Side-chain requirements of a minibinder for an archaeal helix-turn-helix protein

The surface covered by the binder was largely helical, with hydrophobic side chains lying beside acidic ones and a loop near the target's N-terminus at one edge. It belonged to a helix-turn-helix type 11 domain-containing protein from Methanosarcinales, of which the sequence may represent a single domain.

Target sequence: MEFFGTKNPVLKALDFLIDNEAYDHSKSDIARGAGISRTTLYNVWNVIEGNGVVVATRDVGRARMYKLNKKNPIVKKFMELDDVISDHCAPRAENEMPITVVR

Starting binder sequence: SNPPPSPGDFFPFLKKVLDKYPDKIIYITIKLVREIKKGGTENALAIAKKLAAEIAPDDEDDAELLREITLFLLQRRLRRQ

Here is the predicted structure of the unmutated complex.
Amino acid sequence: MEFFGTKNPVLKALDFLIDNEAYDHSKSDIARGAGISRTTLYNVWNVIEGNGVVVATRDVGRARMYKLNKKNPIVKKFMELDDVISDHCAPRAENEMPITVVR
Amino acid sequence: SNPPPSPGDFFPFLKKVLDKYPDKIIYITIKLVREIKKGGTENALAIAKKLAAEIAPDDEDDAELLREITLFLLQRRLRRQ
């Protein structure tokens, strides 16, 4: 159902990287995880890397691995907005599930 | 094959819109989440288009990117439990 999301390949790649920020990934892993072709990712890779959205971490054989750059101002802004929205939409579970009830 | 023209302005443009409308982005996205909870998927898309155009009435490029940003954030919210 395509109306529930962006079709922009740069935003699709960012979406995957944010959801998987704990790990590094090859370009092929990013394309697969973002749901775009490798050709599509390669066409926009210079924009993604050139704006500091990812950082290279290591080489594994012939593959260079990349990770989300959480210090990047655009990345920080997206994660901040995502957090604020989650807080506004979160159920009040913390107030409704007191820890002392565990027994 | 020759890649399409680089979207070399995309990230600077994205940063500009994120800096210019942060509270509006939050407001629209929360409103969209609430519409989806009421079963209004088609209403949510119409609301995103209408509100983005109202926020940036003289800048169609800003309005389009606002719409893309809010749909991006909405998608992420709907995926989480």

All complexes were modelled, and every binding outcome was a prediction rather than a measurement. Each step introduced mutations into the template, the best version of the 81-residue, three-helix binder up to that point, and was compared with it. Residues belong to the binder unless assigned to the target.

1. P7N replaced a proline in the N-terminal loop that rested against target V47. Predicted affinity rose, and the variant became the template. N7 only grazed target V47, but E68 gained a hydrogen bond to the backbone of target K7, and F72 reached target L14, while a few other contacts lapsed. Removing the rigid proline may have let the binder settle differently.

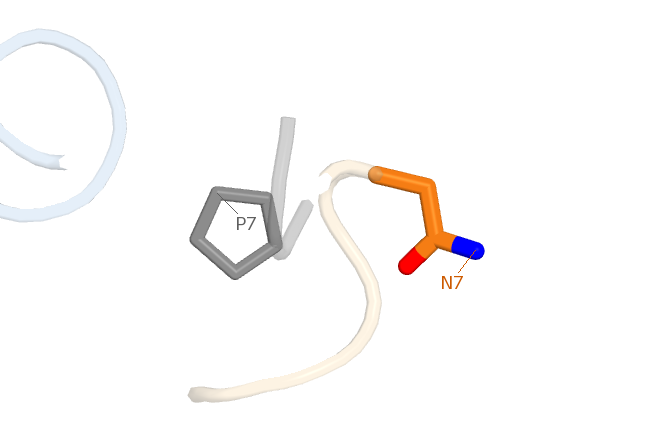
P7N, with the old binder laid onto the new pose and no target residue near enough to draw; close-ups show old side chains in gray, new ones in orange and target residues in blue. Throughout, dashed lines are the polar contacts of just the one model drawn; only those that persist from model to model count as bonds in the text.

2. F11A and R77Q were introduced together. F11, in helix 1, had contacted target V10, V47, N51, V53 and I74; R77, in helix 3, had lain against target I85 and C89 and hydrogen-bonded to the latter's backbone. The pair came out ahead in the prediction and was carried forward. A11 touched only target N51, while Q77 hydrogen-bonded to the side chain and backbone of target D82 and met target I85 and S86. The new polar bonds or relief of crowding at position 11 could have helped, but the effects were not separated.

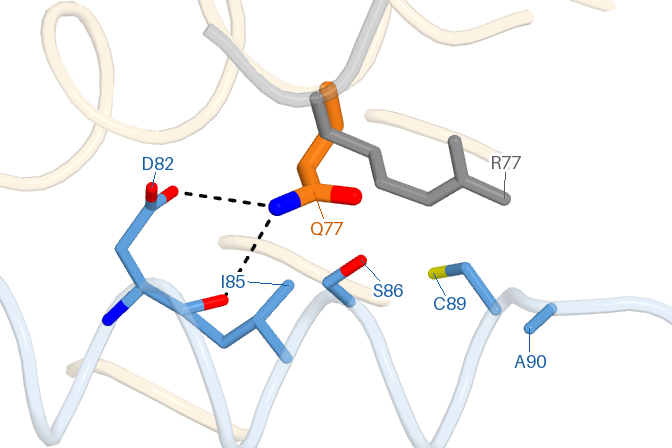
R77Q beside target D82, I85, S86, C89 and A90.

3. N7L was combined with E42D and R80K. In the template, N7 touched target V47 and hydrogen-bonded to the backbone of target N43, E42 brushed target M1, and R80 formed a salt bridge with target D82. Predicted binding was essentially unchanged, so the template stood. L7 exchanged the hydrogen bond for nonpolar contact with target V44 and V47, D42 had no stable partner, and K80 kept the bridge while adding a hydrogen bond to target S86. Preserving the positive charge probably made that last exchange tolerable.

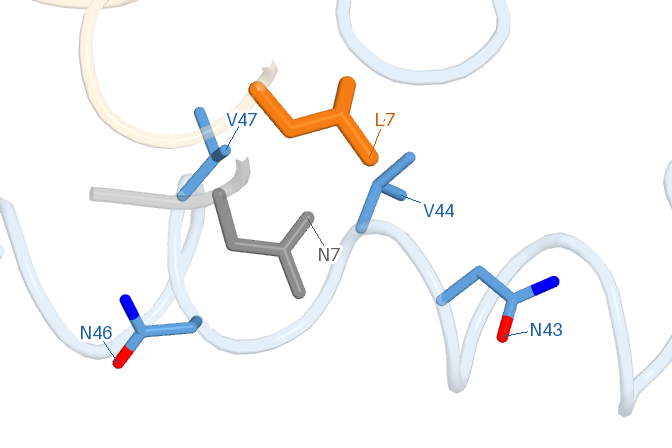
N7L with target N43, V44, N46 and V47.

4. A44V enlarged a helix 2 residue that had no persistent contact with the target. The predicted effect was neutral, and the mutation was not kept. Valine likewise failed to engage, so its extra bulk apparently covered no useful surface.

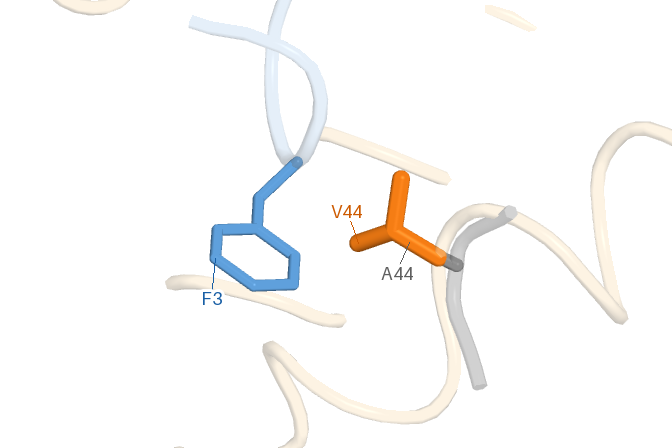
A44V near target F3.

5. T41A shortened a loop residue lying against target F3. The variant was level with the template by the score and was set aside. A41 met target F4 instead, and N7 lost its hydrogen bond to target N43. Neither that bond nor the threonine hydroxyl seemed to contribute much.

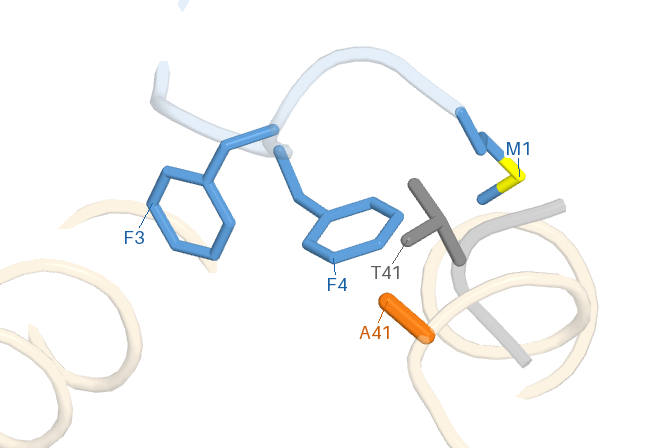
T41A with target M1, F3 and F4.

6. T41A was next paired with L45E in helix 2; both original residues touched target F3. Predicted affinity held steady, and the template was retained. A41 only skimmed target M1, and E45 made marginal contact with target F3. Tolerance of a charge in place of leucine suggested that this edge of the interface was loosely held.

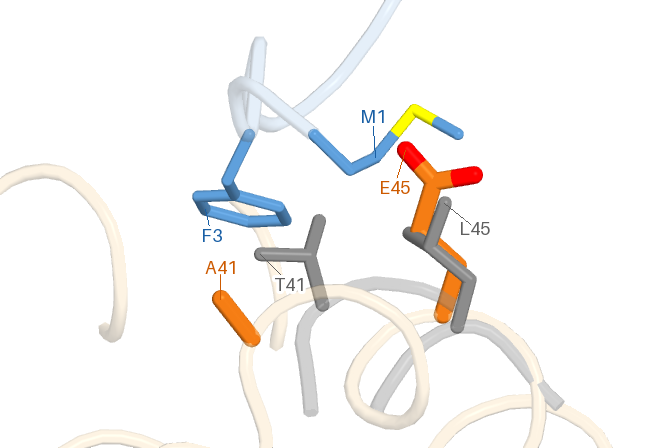
T41A and L45E near target M1 and F3.

7. V33I added a carbon to a helix 1 side chain that contacted target C89. The variant came out neither ahead nor behind in the prediction and was not adopted. I33 made only glancing contact with target I85 and C89, suggesting that there was no cavity for it to fill.

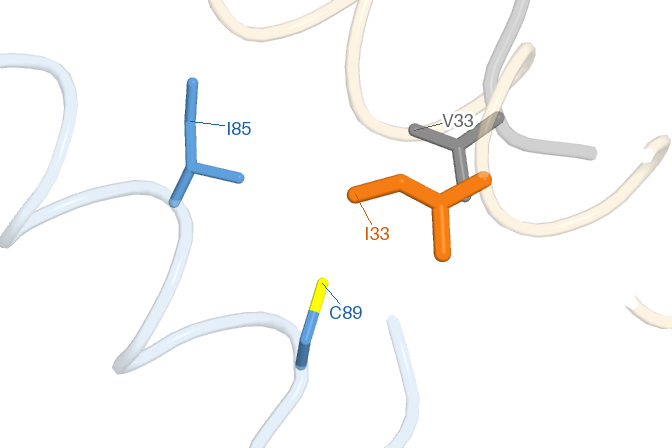
V33I beside target I85 and C89.

8. L18G, E68Q and R79M altered separate parts of the interface. L18 had lain against target K77 and F78, E68 had hydrogen-bonded to target T6 and the backbone of target K7, and R79 had formed salt bridges with target D15 and D19. Predicted binding was much weaker, and the variant was discarded. G18 scarcely reached target K77, Q68 lost the hydrogen bonds, and M79 had no lasting partner. Lost packing, lost charges and glycine's tendency to destabilize helices were all plausible causes, none tested alone.

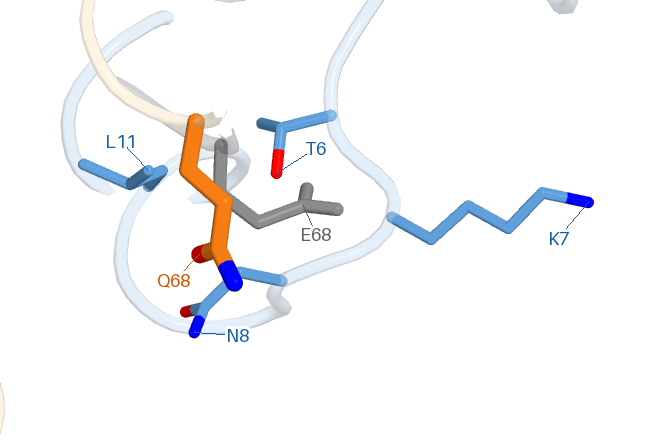
E68Q with target T6, K7, N8 and L11.

9. T41A and A44V were combined, replacing the threonine against target F3 and the alanine that lacked a stable partner. Predicted affinity hardly moved, leaving the template in place. Neither new residue held a contact with the target, consistent with the indifference each position had shown separately.

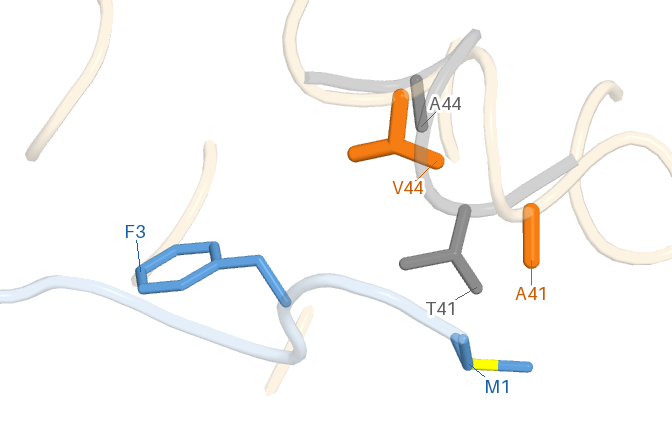
T41A and A44V near target M1 and F3.

10. T29L, I30Y and I36W enlarged helix 1 residues. T29 had touched target I85 and I30 target H88, whereas I36 had no regular partner. The variant was markedly inferior by the score and was dropped. L29 met target L81 and I85, Y30 stayed against target H88, and W36 found no partner. Farther away, N7 lost its target contacts and F10 moved off target V47 toward target N8 and L11. The local contacts did not explain the decline, although the added bulk may have disturbed the binder's fold or seating.

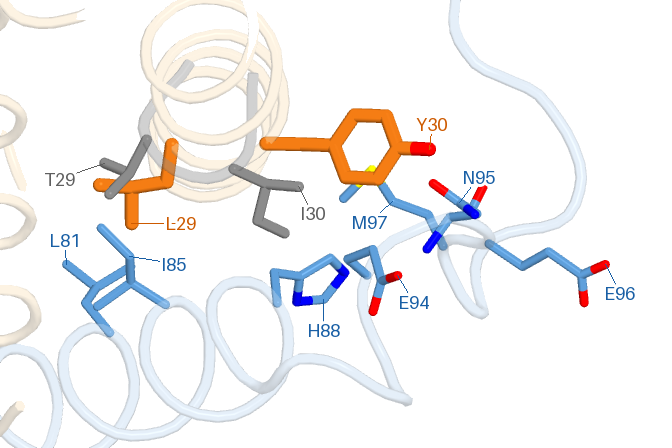
I30Y and T29L, with the old binder laid onto the new pose, near target L81, I85, H88, E94, N95, E96 and M97.

11. I26L changed the branching of a helix 1 side chain set against target L81, V84 and I85. Predicted affinity fell, so isoleucine stayed. L26 had the same partners, but I25 lost target L81, while L73 gained it and K37 formed a hydrogen bond to the backbone of target C89. Since the mutation was made alone and conserved size and hydrophobicity, the patch probably preferred the shape of isoleucine.

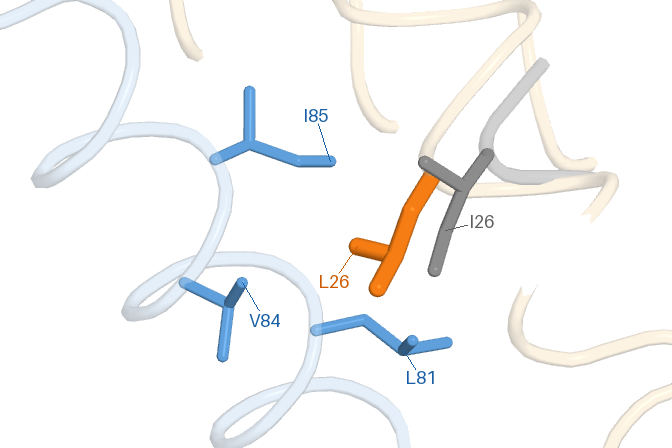
I26L against target L81, V84 and I85.

12. D19N, I25F and L71K were applied together. D19 had been in faint contact with target K77, I25 had rested on target L81, and L71, in helix 3, on target G5. The predicted effect was strongly negative, and none was retained. N19 lost contact, F25 left target L81 and only brushed target I85, and K71 lay along target G5 and T6. A poorly fitting ring or a charge at a formerly hydrophobic position might have been responsible.

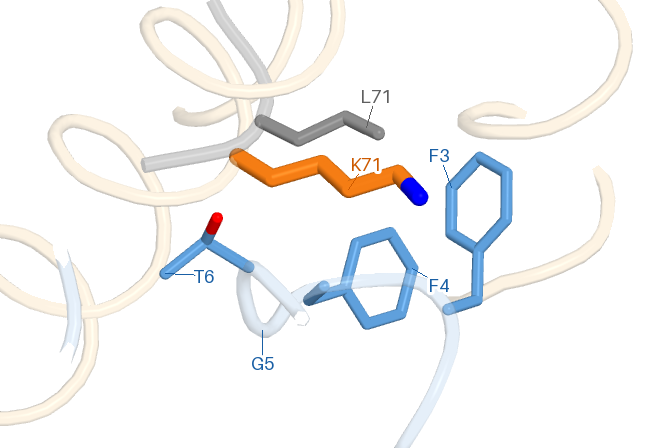
L71K with target F3, F4, G5 and T6.

13. K37R, L45E and F72M involved all three helices. K37 had no stable target contact, L45 touched target F3, and F72 lay among target T6, L11, L14, D15 and F78. This variant was superior by the score and became the template. R37 hydrogen-bonded to the backbone of target C89, E45 grazed target G5 and K7, and M72 kept all the phenylalanine's partners. I30 also gained target C89, while N7 lost its contacts. Because L45E had made no evident difference in step 6, the arginine's reach or the methionine's flexibility seemed the likelier explanation, though neither was isolated.

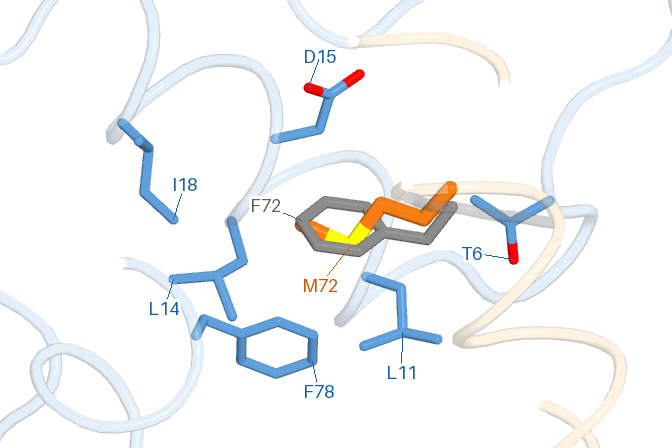
F72M among target T6, L11, L14, D15, I18 and F78.

14. E68R and R80Y replaced the glutamate hydrogen-bonded to target T6 and K7 and the arginine bridged to target D82. The pair came out far behind in the prediction and was rejected. R68 only skimmed target T6, N8 and L11, Y80 lost steady contact, and the binder shifted, loosening helix 1 contacts. Arginine could not accept hydrogen bonds as glutamate had, and tyrosine could not form a salt bridge. As in step 8, replacing E68 accompanied a large decline, but again alongside another change.

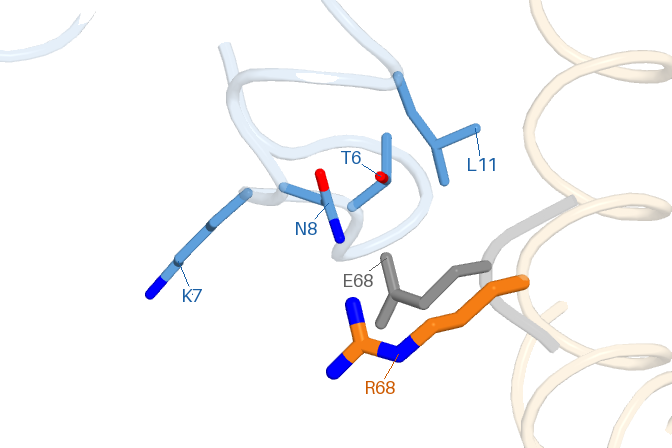
E68R with target T6, K7, N8 and L11.

15. A48I and L51K changed helix 2 residues without persistent target contacts. Predicted binding was comparable, and the template was unchanged. Both new side chains remained clear of the target, which probably explained the indifference; contacts gained elsewhere, including a salt bridge from D19 to target K77, brought no evident benefit.

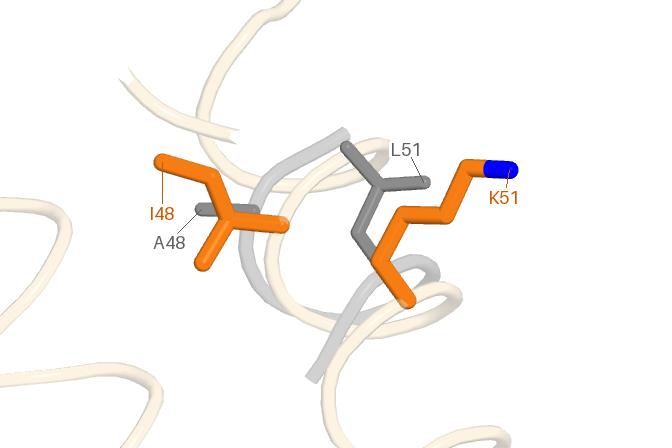
A48I and L51K, with no target residue near enough to draw.

16. S6P, I36V and T41A were made together. S6 had shared a backbone hydrogen bond with target N43, I36 had no stable partner, and T41 touched target F3. The variant tied with the template by the score and was not carried forward. None of the new residues held a target contact, although Q77 gained a hydrogen bond to the backbone of target D82. The lost loop contacts appeared dispensable.

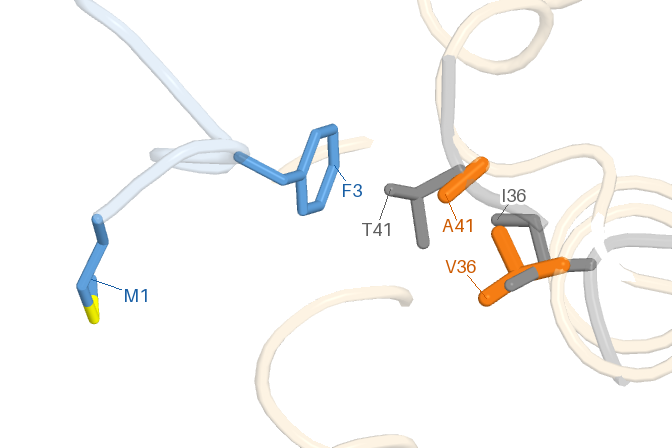
T41A and I36V near target M1 and F3.

17. F10P, R37P and R76Y came as a set. F10 had contacted target V10 and V47, and R37 had hydrogen-bonded to the backbone of target C89. R76 had lain against target I18, formed salt bridges with target D15, D19 and D82, and hydrogen-bonded to the backbone of target D15. Predicted affinity fell sharply, and the set was discarded. The binder shifted: P10 kept only target V47, P37 lost contact, and Y76 touched target I18 and D82 without the polar bonds. Removing a charge from this acidic cluster was probably costly, but the prolines could also have distorted helix 1.

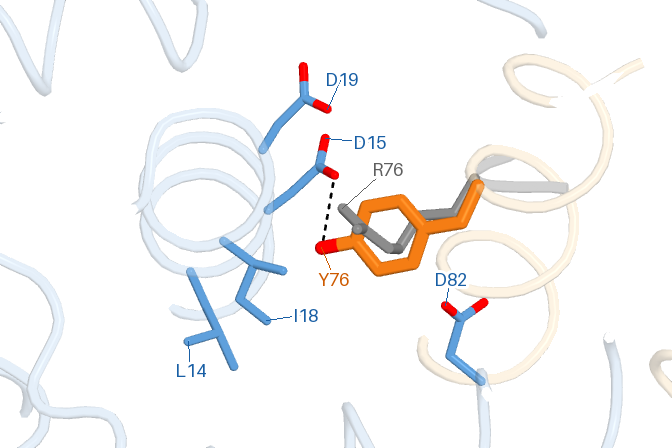
R76Y with target L14, D15, I18, D19 and D82.

18. K15L and D19N removed charges from helix 1, where K15 lay against target P73 and I74 and D19 lightly touched target K77. The predicted effect was negligible, and the template stood. Both replacements kept the same contacts. This tolerance of D19N pointed toward I25F or L71K as the source of the decline in step 12.

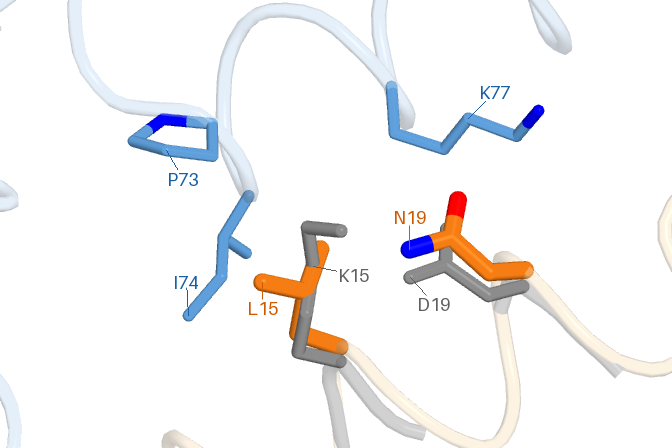
K15L and D19N with target P73, I74 and K77.

19. K15L was made alone, replacing the lysine against target P73 and I74. Predicted binding was neither stronger nor weaker, so lysine remained. L15 kept both partners, and D19 formed a salt bridge with target K77. The site apparently used the hydrocarbon portion of lysine, which leucine could equally supply.

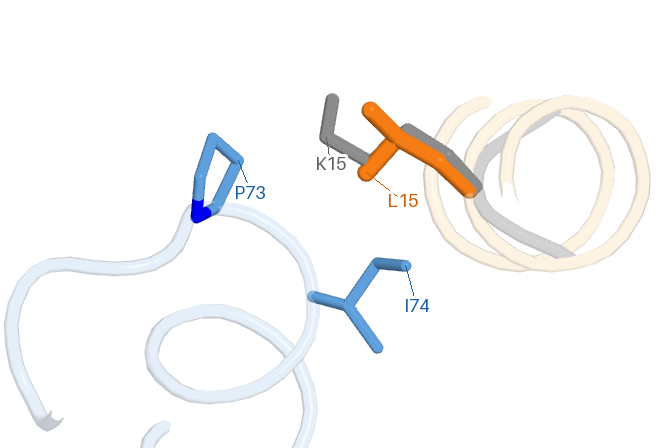
K15L against target P73 and I74.

The best design was that of step 13, carrying P7N, F11A, K37R, L45E, F72M and R77Q. Its modelled interface was of high confidence, and its predicted binding was much stronger than that of the starting binder.

Final binder sequence: SNPPPSNGDFAPFLKKVLDKYPDKIIYITIKLVREIRKGGTENAEAIAKKLAAEIAPDDEDDAELLREITLMLLQRQLRRQ

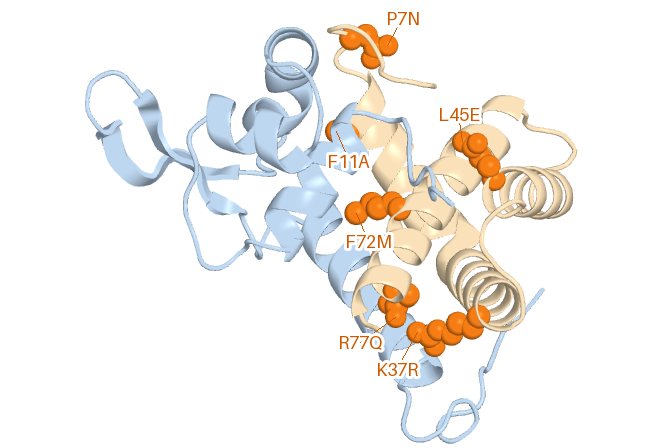
The whole final complex, with the target in pale blue, the binder in pale orange and side chains that differ from the start as orange spheres.

The predictions favored an interface carried by helices 1 and 3, with hydrophobic side chains of suitable shape at its centre. L14 and L18 covered target F78 and its neighbours, while I25, I26 and I30 followed the target helix from L81 to C89, with isoleucine preferred to leucine at position 26. Methionine at 72, against target L11, L14 and F78, and a small residue at 11 both belonged to improved combinations.

Around this centre, the models favored positive charges at 76, 79 and 80 facing target D15, D19 and D82, glutamate at 68 for target T6 and K7, glutamine at 77 for target D82, and arginine at 37 for the backbone of target C89. Asparagine was preferred to proline at 7, whereas mutations at 15, 41, 44, 48 and 51 made little predicted difference. The changes to avoid, inferred from combined mutations, were removing the anchoring charges, putting glycine or proline into helix 1, crowding that helix with aromatic rings, and placing a charge at 71.